# Side-chain replacements in an antibody Fv against a Rhizobium periplasmic heavy metal sensor

An arginine, held by both a glutamate and a tyrosine of the starting antibody, marked the helical site studied here. The target was a periplasmic heavy metal sensor from Rhizobium, possibly a single domain of it, and the binder was an antibody Fv. All structures and outcomes described below were predicted by a model, and none came from experiment.

Target sequence: MKSLSEPDVDELTRGGGWGFAKPAELNGYPGPSHVLQMKDRLGLTDDQLLKVQEAFDLMQARASEEGKVFVEIERKLDAAFRSRAITESELRDLVATAEASRSRLRFIHLAAHLEVTQLLDAGQIAAYGKERGYSK

Starting design: VH: EVQLQQSGTVLARPGTSVKMSCKASGYNLKDFDIHWVKQRPGQGLEWIGSIEFRKGKTNYKQKFKGKAKLTAVTSASTAYMEVNSLTNEDSAVYYCTREKLPWVLGYWGQGTLVTVSA VL: DIQMTQTTSSLSASLGDRVTIGCRASQDISVELNWYQQKPDGAVRLLIYYAILPHSGVPSRFSGSGSGTHFSLTISNLEQEDIGTYFCHQGRSLPLTFGSGTKLEIK

This is the structural model for those sequences.
């Protein structure tokens, strides 16, 4: 498959963000993965840690399953063009399915950022931005 | 491999209740919803409702609110459905099914036959 | 509620035939359309999800097409084991709804 690299397939399959959460990440909405990595530096309470971990687990489970779907659709699209027999009707169906999957995947990641941000206080969010290099 | 094992056939009298079970098994313990589907003899499939294992949140088709009660015991990987005030209209096969993806019913139990007769 | 319509209630076909089963939604459901097979013994399995994607273990002779409100399931090279009833199902909004089913028989 030429449209996705091996690292792309690996990231999508394991539920990695694949750049989908940049609007949240770069605008003061921390994500669960990095918050967990920096838990000591952010001063998370035990309750916050538990809730962030739960948000991460749910996000990863859903993103992994949808990521596999997206990879499969891209594989079908690549194969359809390699066949040199793709029709406009087949293309319409494949694109509709691919874009629906991309939309669900992006929502999964952005929604996780939204949830995690509600679990943190303003000082923790500011510390996150400093640790990630987004602010002074 | 995901498998759903449902409880056995029930013969019931009108006005009583039945509680049936659906035990999920497999290697992956991810949080997936269980749905319940009704099929009357010679008829099609009708969605009853769903339950989340982790939080116990339920959704019901309006006609089944108060008629069916969905519960789950997460530690036992078992979902339950209780149908109350049984009538002949409740005679059906009831399937439990686990999501593959949200609202995609990927794995089905074998069905529980409930027969209501005087 | 979203109504799912399968206008053909039964179909009779010969081994090796190509058959197509239609399904229409009362409003736009994008690609949130699934197909299920119910065998004569009552066993139900997912065949196609998101309109066109085969579920794991489903033979390649099963294919789906469509988006929006019009959808089709095609079975190429019909086999004896394909006897059963085929249901479309929308996974777009609650309550989830099924078509009335299309019963497939081998003549």
């Amino acid at each position: 498959m030429k449209s996705l690299s091996e690292p792309d397939v690996d990231e999508l399959t394991r539920g990695g963000g694949w750049g989908f959460a940049k609007p949240a990440e770069l605008n003061g909405y921390p994500g669960p993965s990095h918050v967990l990595q920096m838990k000591d530096r952010l001063g998370l309470t035990d309750d916050q840690l538990l809730k962030v971990q739960e948000a991460f687990d749910l996000m990863q489970a859903r993103a992994s399953e949808e990521g596999k779907v997206f990879v499969e659709i891209e594989r079908k699209l690549d194969a359809a063009f390699r066949s040199r027999a793709i029709t406009e009707s087949e293309l319409r169906d494949l694109v509709a399915t691919a874009e629906a999957s991309r939309s669900r995947l992006r929502f999964i990641h952005l929604a996780a950022h939204l949830e995690v941000t509600q679990l943190l206080d303003a000082g923790q969010i500011a510390a996150y931005g400093k640790e990630r290099g987004y602010s002074k | 491999e995901v498998q759903l094992q449902q409880s056995g056939t029930v013969l019931a009298r009108p006005g009583t209740s039945v509680k049936m079970s659906c035990k999920a098994s497999g290697y992956n313990l991810k949080d997936f919803d269980i749905h319940w589907v009704k099929q009357r003899p010679g008829q099609g499939l009708e969605w009853i409702g769903s339950i989340e294992f982790r939080k116990g949140k339920t959704n019901y088709k309006q006609k089944f609110k108060g008629k069916a009660k969905l519960t789950a015991v997460t530690s036992a990987s078992t979902a339950y459905m209780e149908v109350n005030s049984l009538t002949n209209e409740d005679s059906a096969v009831y399937y439990c099914t686990r999501e593959k993806l949200p609202w995609v019913l990927g794995y089905w139990g074998q069905g529980t036959l409930v027969t209501v007769s005087a | 509620d979203i109504q799912m319509t399968q206008t053909t209630s039964s179909l009779s076909a010969s081994l090796g035939d190509r058959v197509t089963i239609g399904c229409r939604a009362s409003q736009d459901i994008s690609v949130e359309l699934n197909w299920y097979q119910q065998k004569p013994d009552g066993a139900v399995r997912l065949l196609i999800y998101y309109a066109i994607l085969p579920h794991s273990g489903v033979p390649s002779r099963f294919s789906g097409s469509g988006s929006g409100t019009h959808f089709s399931l095609t079975i190429s090279n019909l086999e004896q084991e394909d006897i059963g009833t085929y249901f479309c199902h929308q996974g777009r909004s609650l309550p989830l709804t099924f078509g009335s089913g299309t019963k497939l028989e081998i003549k």

Binder residues carry the prefix H: (heavy chain) or L: (light chain), and target residues carry none. Numbering is sequential along each chain and follows no antibody scheme.

The light chain supplied most of the starting interface. L:E32 formed a salt bridge with the arginine, R104, and L:Y50 hydrogen-bonded to it. L:V31, L:Y49 and CDR-L2 covered a surface that included V69, I73, L94 and T97, while H:L101 lay against E65 and V69. Each variant made one replacement in the current lead, initially the starting design, and was compared with it.

## L:L53P

Predicted affinity fell with L:L53P. The CDR-L2 leucine had rested against I73, K76 and T97, whereas the variant had no reliable pose. Proline is shorter and restricts the backbone, so it may have failed to fill this space or distorted the loop.

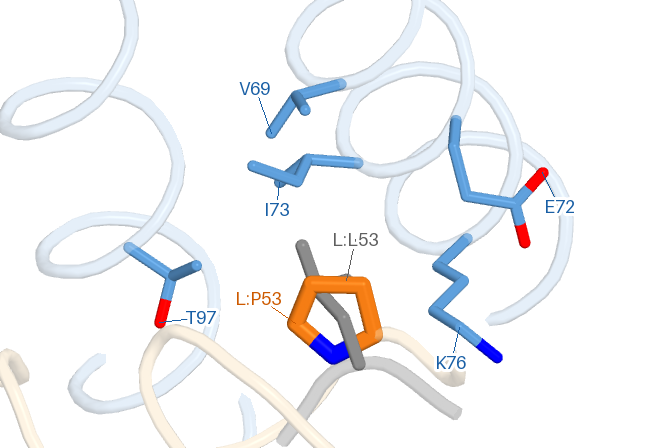
L:L53P near V69, E72, I73, K76 and T97, with the old side chain in gray, the new one in orange and target residues in blue. Only one of the repeated predictions is pictured each time, with dashes for its possible hydrogen bonds; some don't hold up in repeat predictions, and the text doesn't count them.

## L:P54Y

The L:P54Y variant scored below the current lead. The proline, also in CDR-L2, had contacted only K76. With tyrosine the model could not place the binder with confidence, so no contacts were available to explain the result.

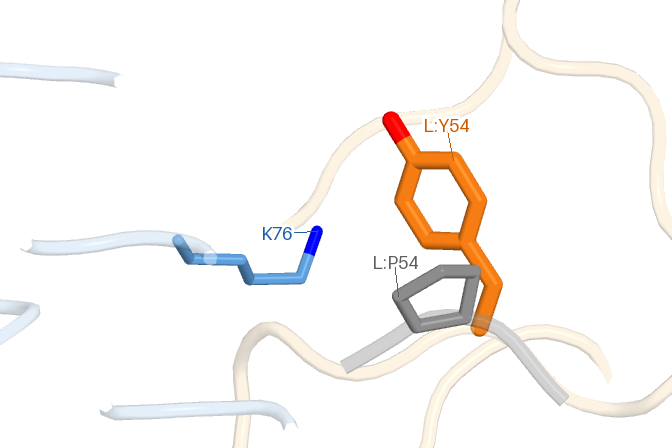
L:P54Y beside target residue K76.

## H:R54S

H:R54S was predicted to diminish binding. This CDR-H2 arginine had only grazed E54, D57 and L58, and the serine variant lacked a dependable pose. A long, positive side chain may have suited the two nearby carboxylates even without close contact.

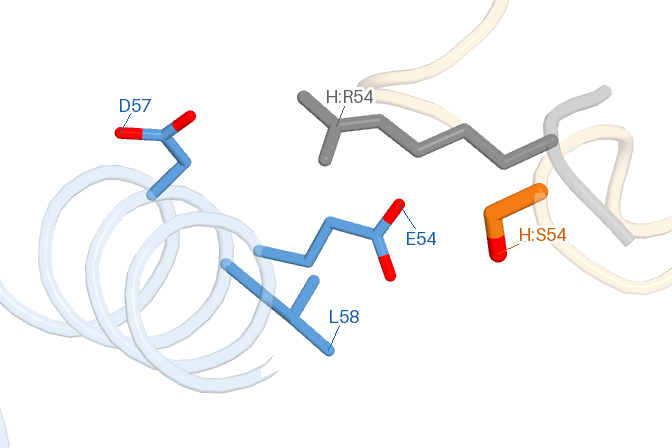
H:R54S near E54, D57 and L58, with the variant overlaid on the earlier design's pose.

## L:Y50I

The predicted effect of L:Y50I was negative. The CDR-L2 tyrosine had lain against V69 and R104 and hydrogen-bonded to the latter, but the variant's placement was uncertain. Isoleucine offers neither a flat ring nor a polar group, and plausibly made a poor partner for the arginine.

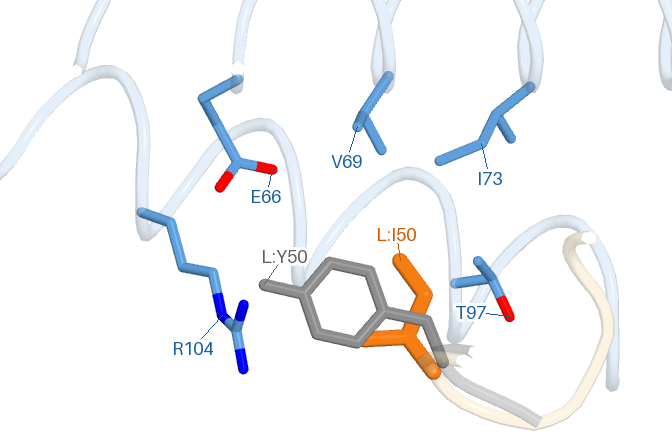
L:Y50I among E66, V69, I73, T97 and R104.

## L:I52F

L:I52F lowered predicted affinity. The isoleucine in CDR-L2 had fitted against D93, L94 and T97, and no trustworthy pose emerged with phenylalanine. The larger, rigid ring may have been hard to accommodate there. The starting design remained the current lead.

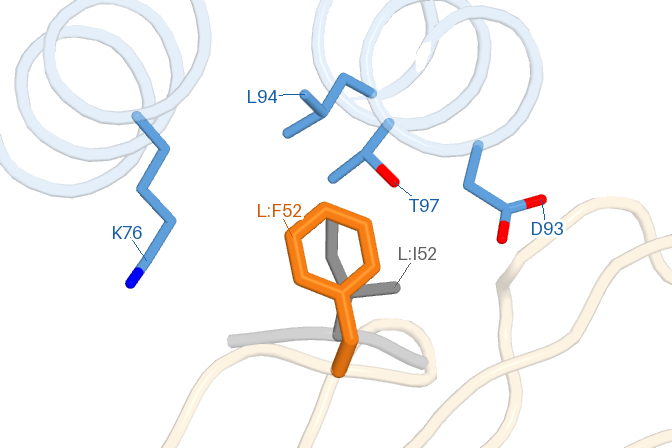
L:I52F with K76, D93, L94 and T97.

## H:D31Y

Predicted affinity rose with H:D31Y, which became the current lead. The CDR-H1 aspartate had made no stable target contact. Tyrosine lay across D57, L58 and A61 and formed a backbone hydrogen bond with R62. In addition, H:F32 gained contact with A61, and H:K55 formed a salt bridge with E115.

The ring probably helped by covering the nonpolar surface of L58 and A61. Removing a negative charge near E54 and D57 may also have contributed.

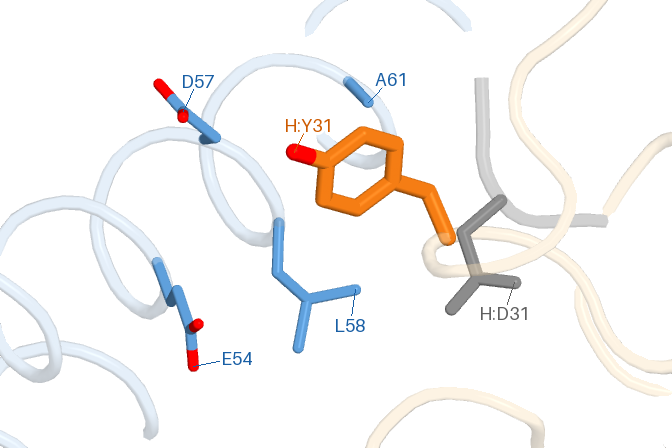
H:D31Y alongside E54, D57, L58 and A61.

## H:P102E

H:P102E was predicted to boost binding and was carried forward with H:D31Y. Neither proline nor glutamate held a consistent target contact at this CDR-H3 position, so the contacts did not explain the gain. A freer loop backbone or long-range attraction to R104 could have been responsible.

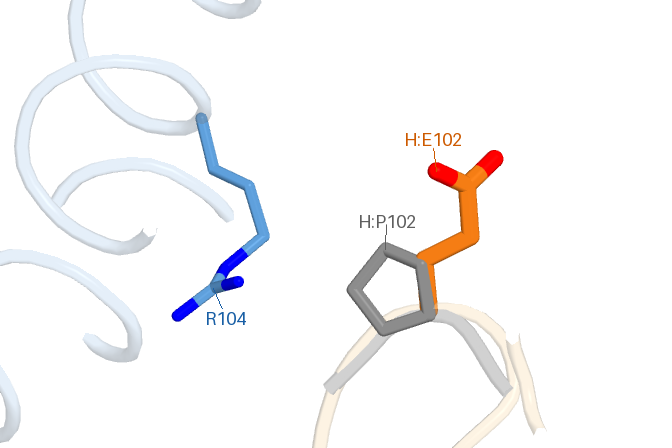
H:P102E and target residue R104.

## L:Y50F

L:Y50F scored about level with the current lead and was not kept. In the current lead, the tyrosine hydrogen-bonded to both E66 and R104. Phenylalanine lost those bonds but stayed against V69 and R104, while H:L101 lost its contact with V69. The hydroxyl therefore appeared dispensable when the ring remained.

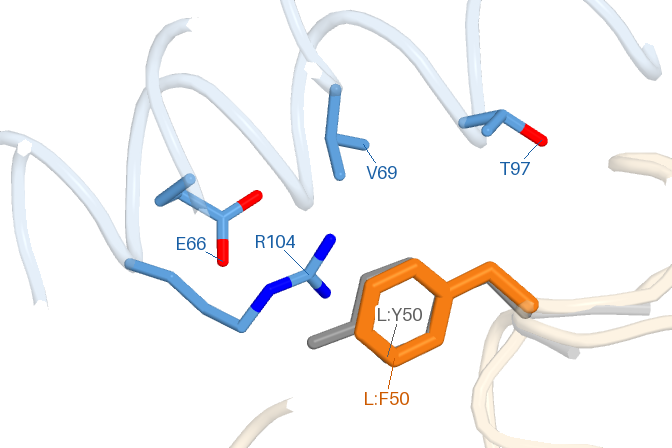
L:Y50F near E66, V69, T97 and R104.

## H:Y31D

Predicted affinity fell sharply with H:Y31D, which restored the original aspartate. The tyrosine had engaged D57, L58, A61 and R62, and without it the model found no convincing pose. H:E102 was still present, so it evidently could not compensate for the loss of the ring and the return of a negative charge beside an acidic patch.

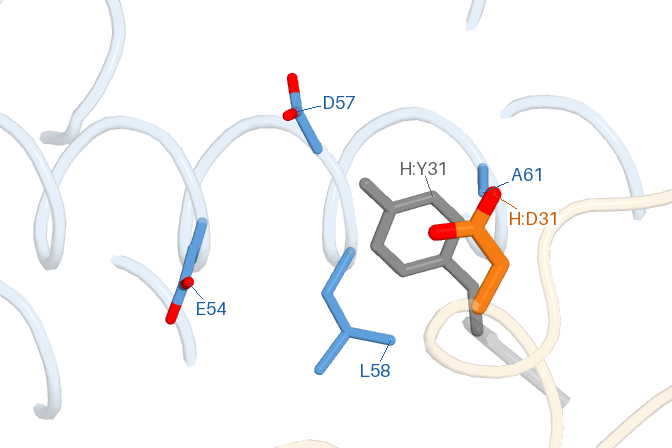
H:Y31D with E54, D57, L58 and A61.

## H:L101F

The predicted effect of H:L101F was strongly negative. The CDR-H3 leucine had touched E65, E66 and V69, whereas phenylalanine retained only E65 and V69. H:F32 also lost its contacts with A61, R62 and E65, although H:K30 gained a salt bridge with E54. The bulkier ring may have shifted CDR-H1 on the target, at a cost that the new salt bridge did not offset.

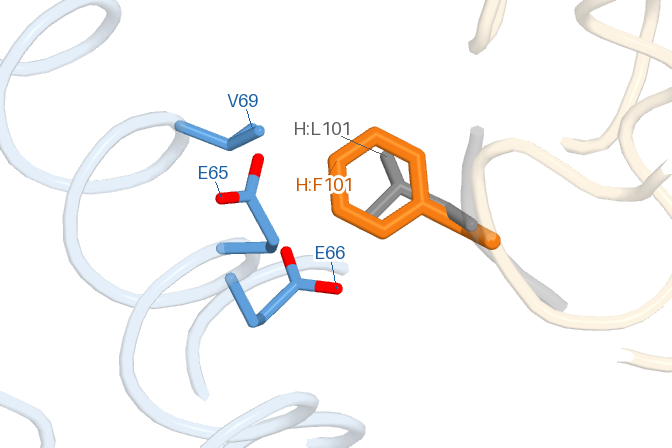
H:L101F against E65, E66 and V69.

## L:Y50D

L:Y50D left predicted affinity essentially unchanged and was not adopted. Aspartate exchanged the tyrosine's hydrogen bonds and nonpolar contacts for a salt bridge with R104, but sat close to the like-charged E66. These gains and losses may have cancelled. Tyrosine, phenylalanine and aspartate could each pair with an arginine, through a ring or a charge, which may explain why isoleucine differed, although it was tested in an earlier design.

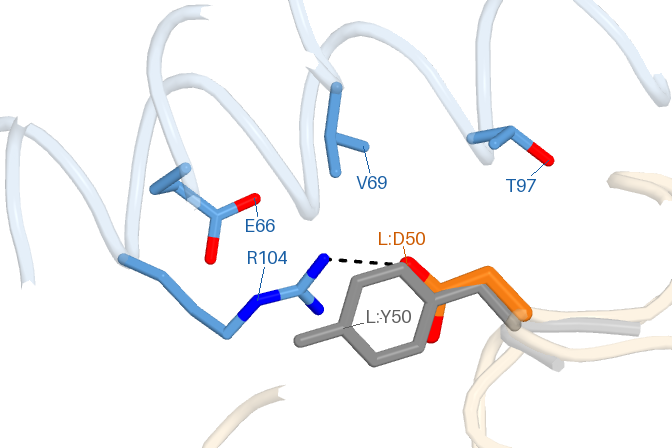
L:Y50D among E66, V69, T97 and R104.

## L:L53R

The predicted effect of L:L53R was neutral, and the current lead stood. Of the leucine's partners, I73, K76 and T97, arginine packed only against T97, and it brought a positive charge close to K76. L:Y50 gained contact with S101, but L:I52 and L:G66 both lost their contacts with D93. The contacts did not fully explain why these losses cost so little.

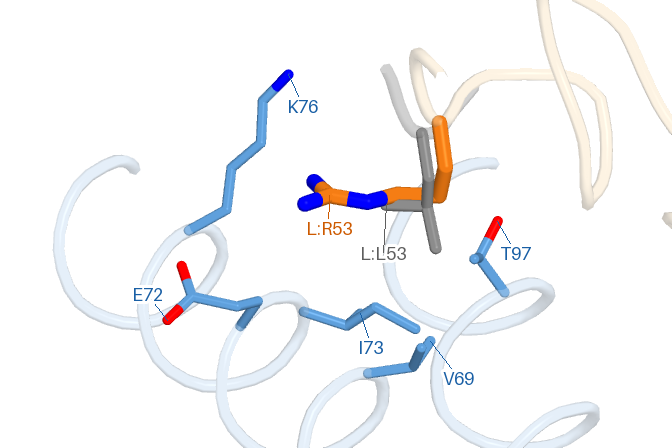
L:L53R near V69, E72, I73, K76 and T97.

## L:P54H

L:P54H scored on a par with the current lead and was set aside. By this stage the proline only brushed K76, and histidine made a similarly faint contact with E72. Neither side chain appeared to contribute much to the interface.

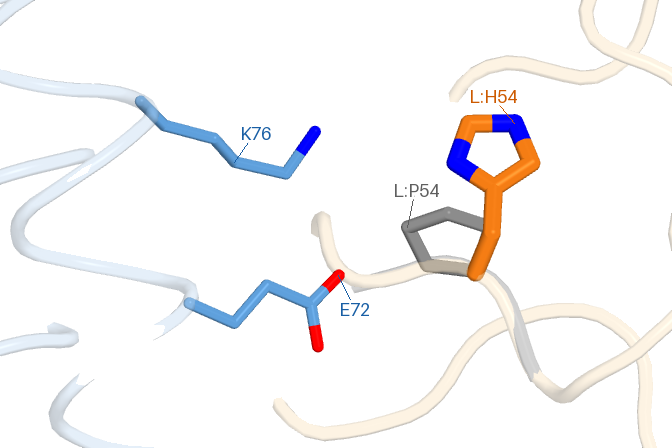
L:P54H beside E72 and K76.

## L:L53M

The L:L53M variant scored above the current lead and replaced it. Methionine preserved the leucine's contacts with I73, K76 and T97 and extended to E72, while L:Y50 gained contact with S101. That last contact had also appeared with arginine, so it was unlikely to explain the gain alone. Methionine probably suited this spot because it combined the reach that proline lacked with a flexible, uncharged chain that could lie beside K76.

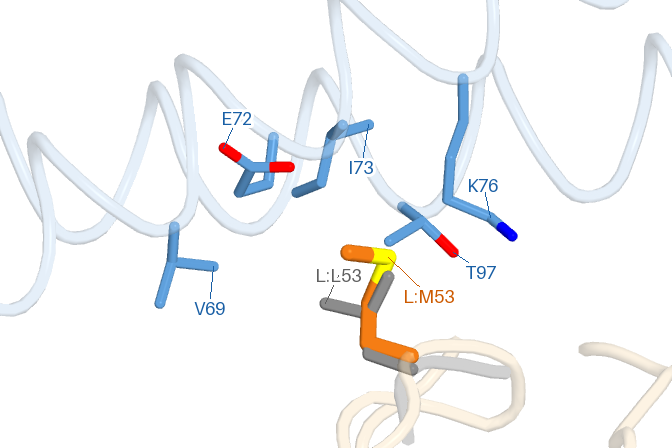
L:L53M with V69, E72, I73, K76 and T97.

## H:K57N

Predicted affinity held steady with H:K57N, which was not retained. Neither lysine nor asparagine made a persistent target contact from this CDR-H2 position, consistent with a location outside the interface.

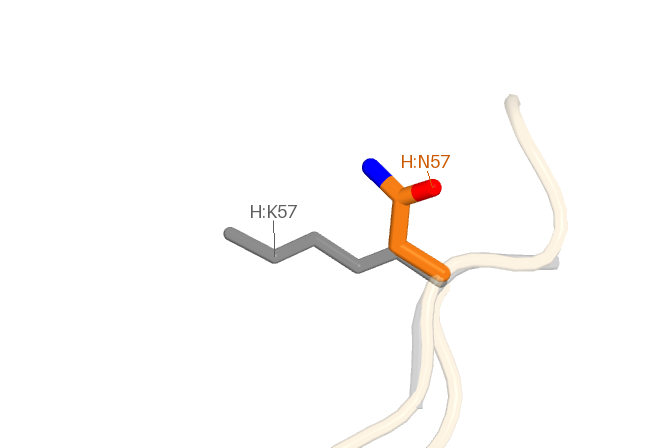
H:K57N, with no target residue close enough to be drawn.

## L:P54L

L:P54L was predicted neither to boost nor to diminish binding, and the proline was kept. Its marginal contact with K76 gave way to no stable contact for leucine. Because histidine had also been tolerated, the earlier result with tyrosine was unlikely to reflect a strict need for proline. The size of tyrosine or the different background may have mattered.

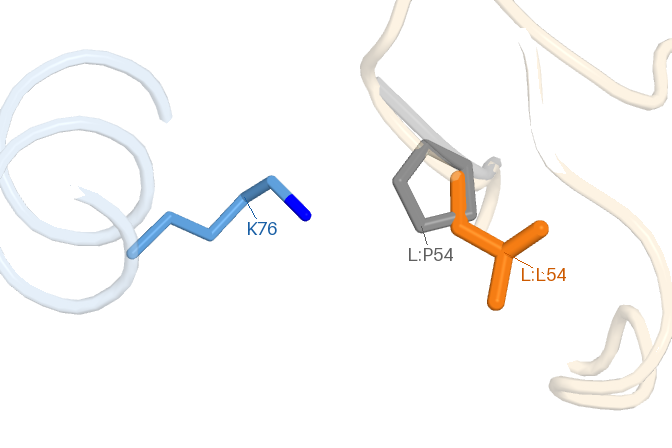
L:P54L and target residue K76.

## H:Y31V

H:Y31V was predicted to diminish binding and was not carried forward. Valine still touched L58 and A61 but lost the tyrosine's contact with D57 and its backbone hydrogen bond with R62. H:N28 and H:F32 also lost contact with A61, and H:D33 lost its salt bridge with R62. A small nonpolar side chain thus seemed to replace the ring only in part, with the larger residue helping to seat the whole loop.

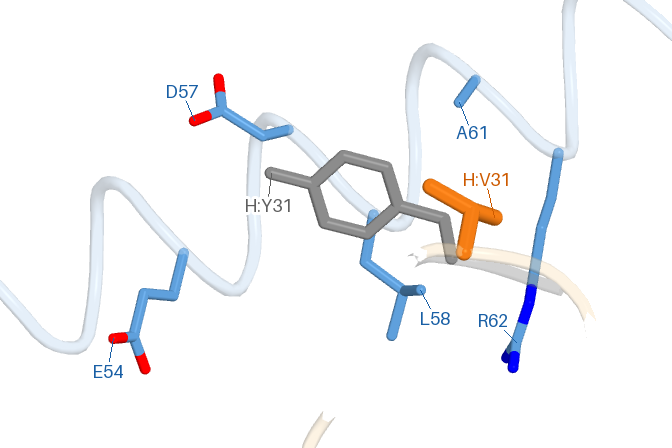
H:Y31V near E54, D57, L58, A61 and R62.

## The final design

The best design combined H:D31Y, H:P102E and L:L53M. It scored far above the starting design, and its interface was predicted with confidence.

Final design: VH: EVQLQQSGTVLARPGTSVKMSCKASGYNLKYFDIHWVKQRPGQGLEWIGSIEFRKGKTNYKQKFKGKAKLTAVTSASTAYMEVNSLTNEDSAVYYCTREKLEWVLGYWGQGTLVTVSA VL: DIQMTQTTSSLSASLGDRVTIGCRASQDISVELNWYQQKPDGAVRLLIYYAIMPHSGVPSRFSGSGSGTHFSLTISNLEQEDIGTYFCHQGRSLPLTFGSGTKLEIK

In this model, CDR-H1 covered the stretch from D57 to E65, and H:R54 rested on L58 and formed a salt bridge with E115. H:E102 made a backbone hydrogen bond with R104, which had not been evident when the replacement was introduced.

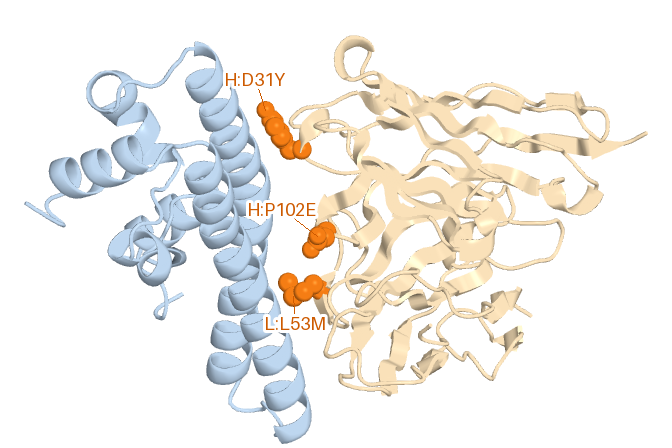
The whole final complex, with the target in pale blue, the binder in pale orange and side chains that differ from the start as orange spheres.

## What the predictions favored at this site

On the heavy chain, the predictions favored a large aromatic residue, H:Y31, over L58 and A61, flanked by H:F32 and by H:D33 paired with R62. They also favored leucine at H:101 against E65, E66 and V69, and a long, positive side chain at H:54. Glutamate was preferred to proline at H:102, for reasons that remained uncertain.

On the light chain, they favored flexible, nonpolar methionine at L:53 across E72, I73, K76 and T97, and isoleucine at L:52 against D93, L94 and T97. R104 was met by L:E32 and by L:50, which accepted either an aromatic ring or an aspartate. L:V31, L:Y49 and the backbone of L:G66 completed the interface but, like L:E32, were not varied.

The predictions argued against aspartate or valine at H:31, serine at H:54, isoleucine at L:50 and proline at L:53. Aromatic bulk was not favored everywhere, since phenylalanine at H:101 or L:52 and tyrosine at L:54 all lowered predicted affinity. The other replacements tried at the peripheral positions L:54 and H:57 offered no predicted gain.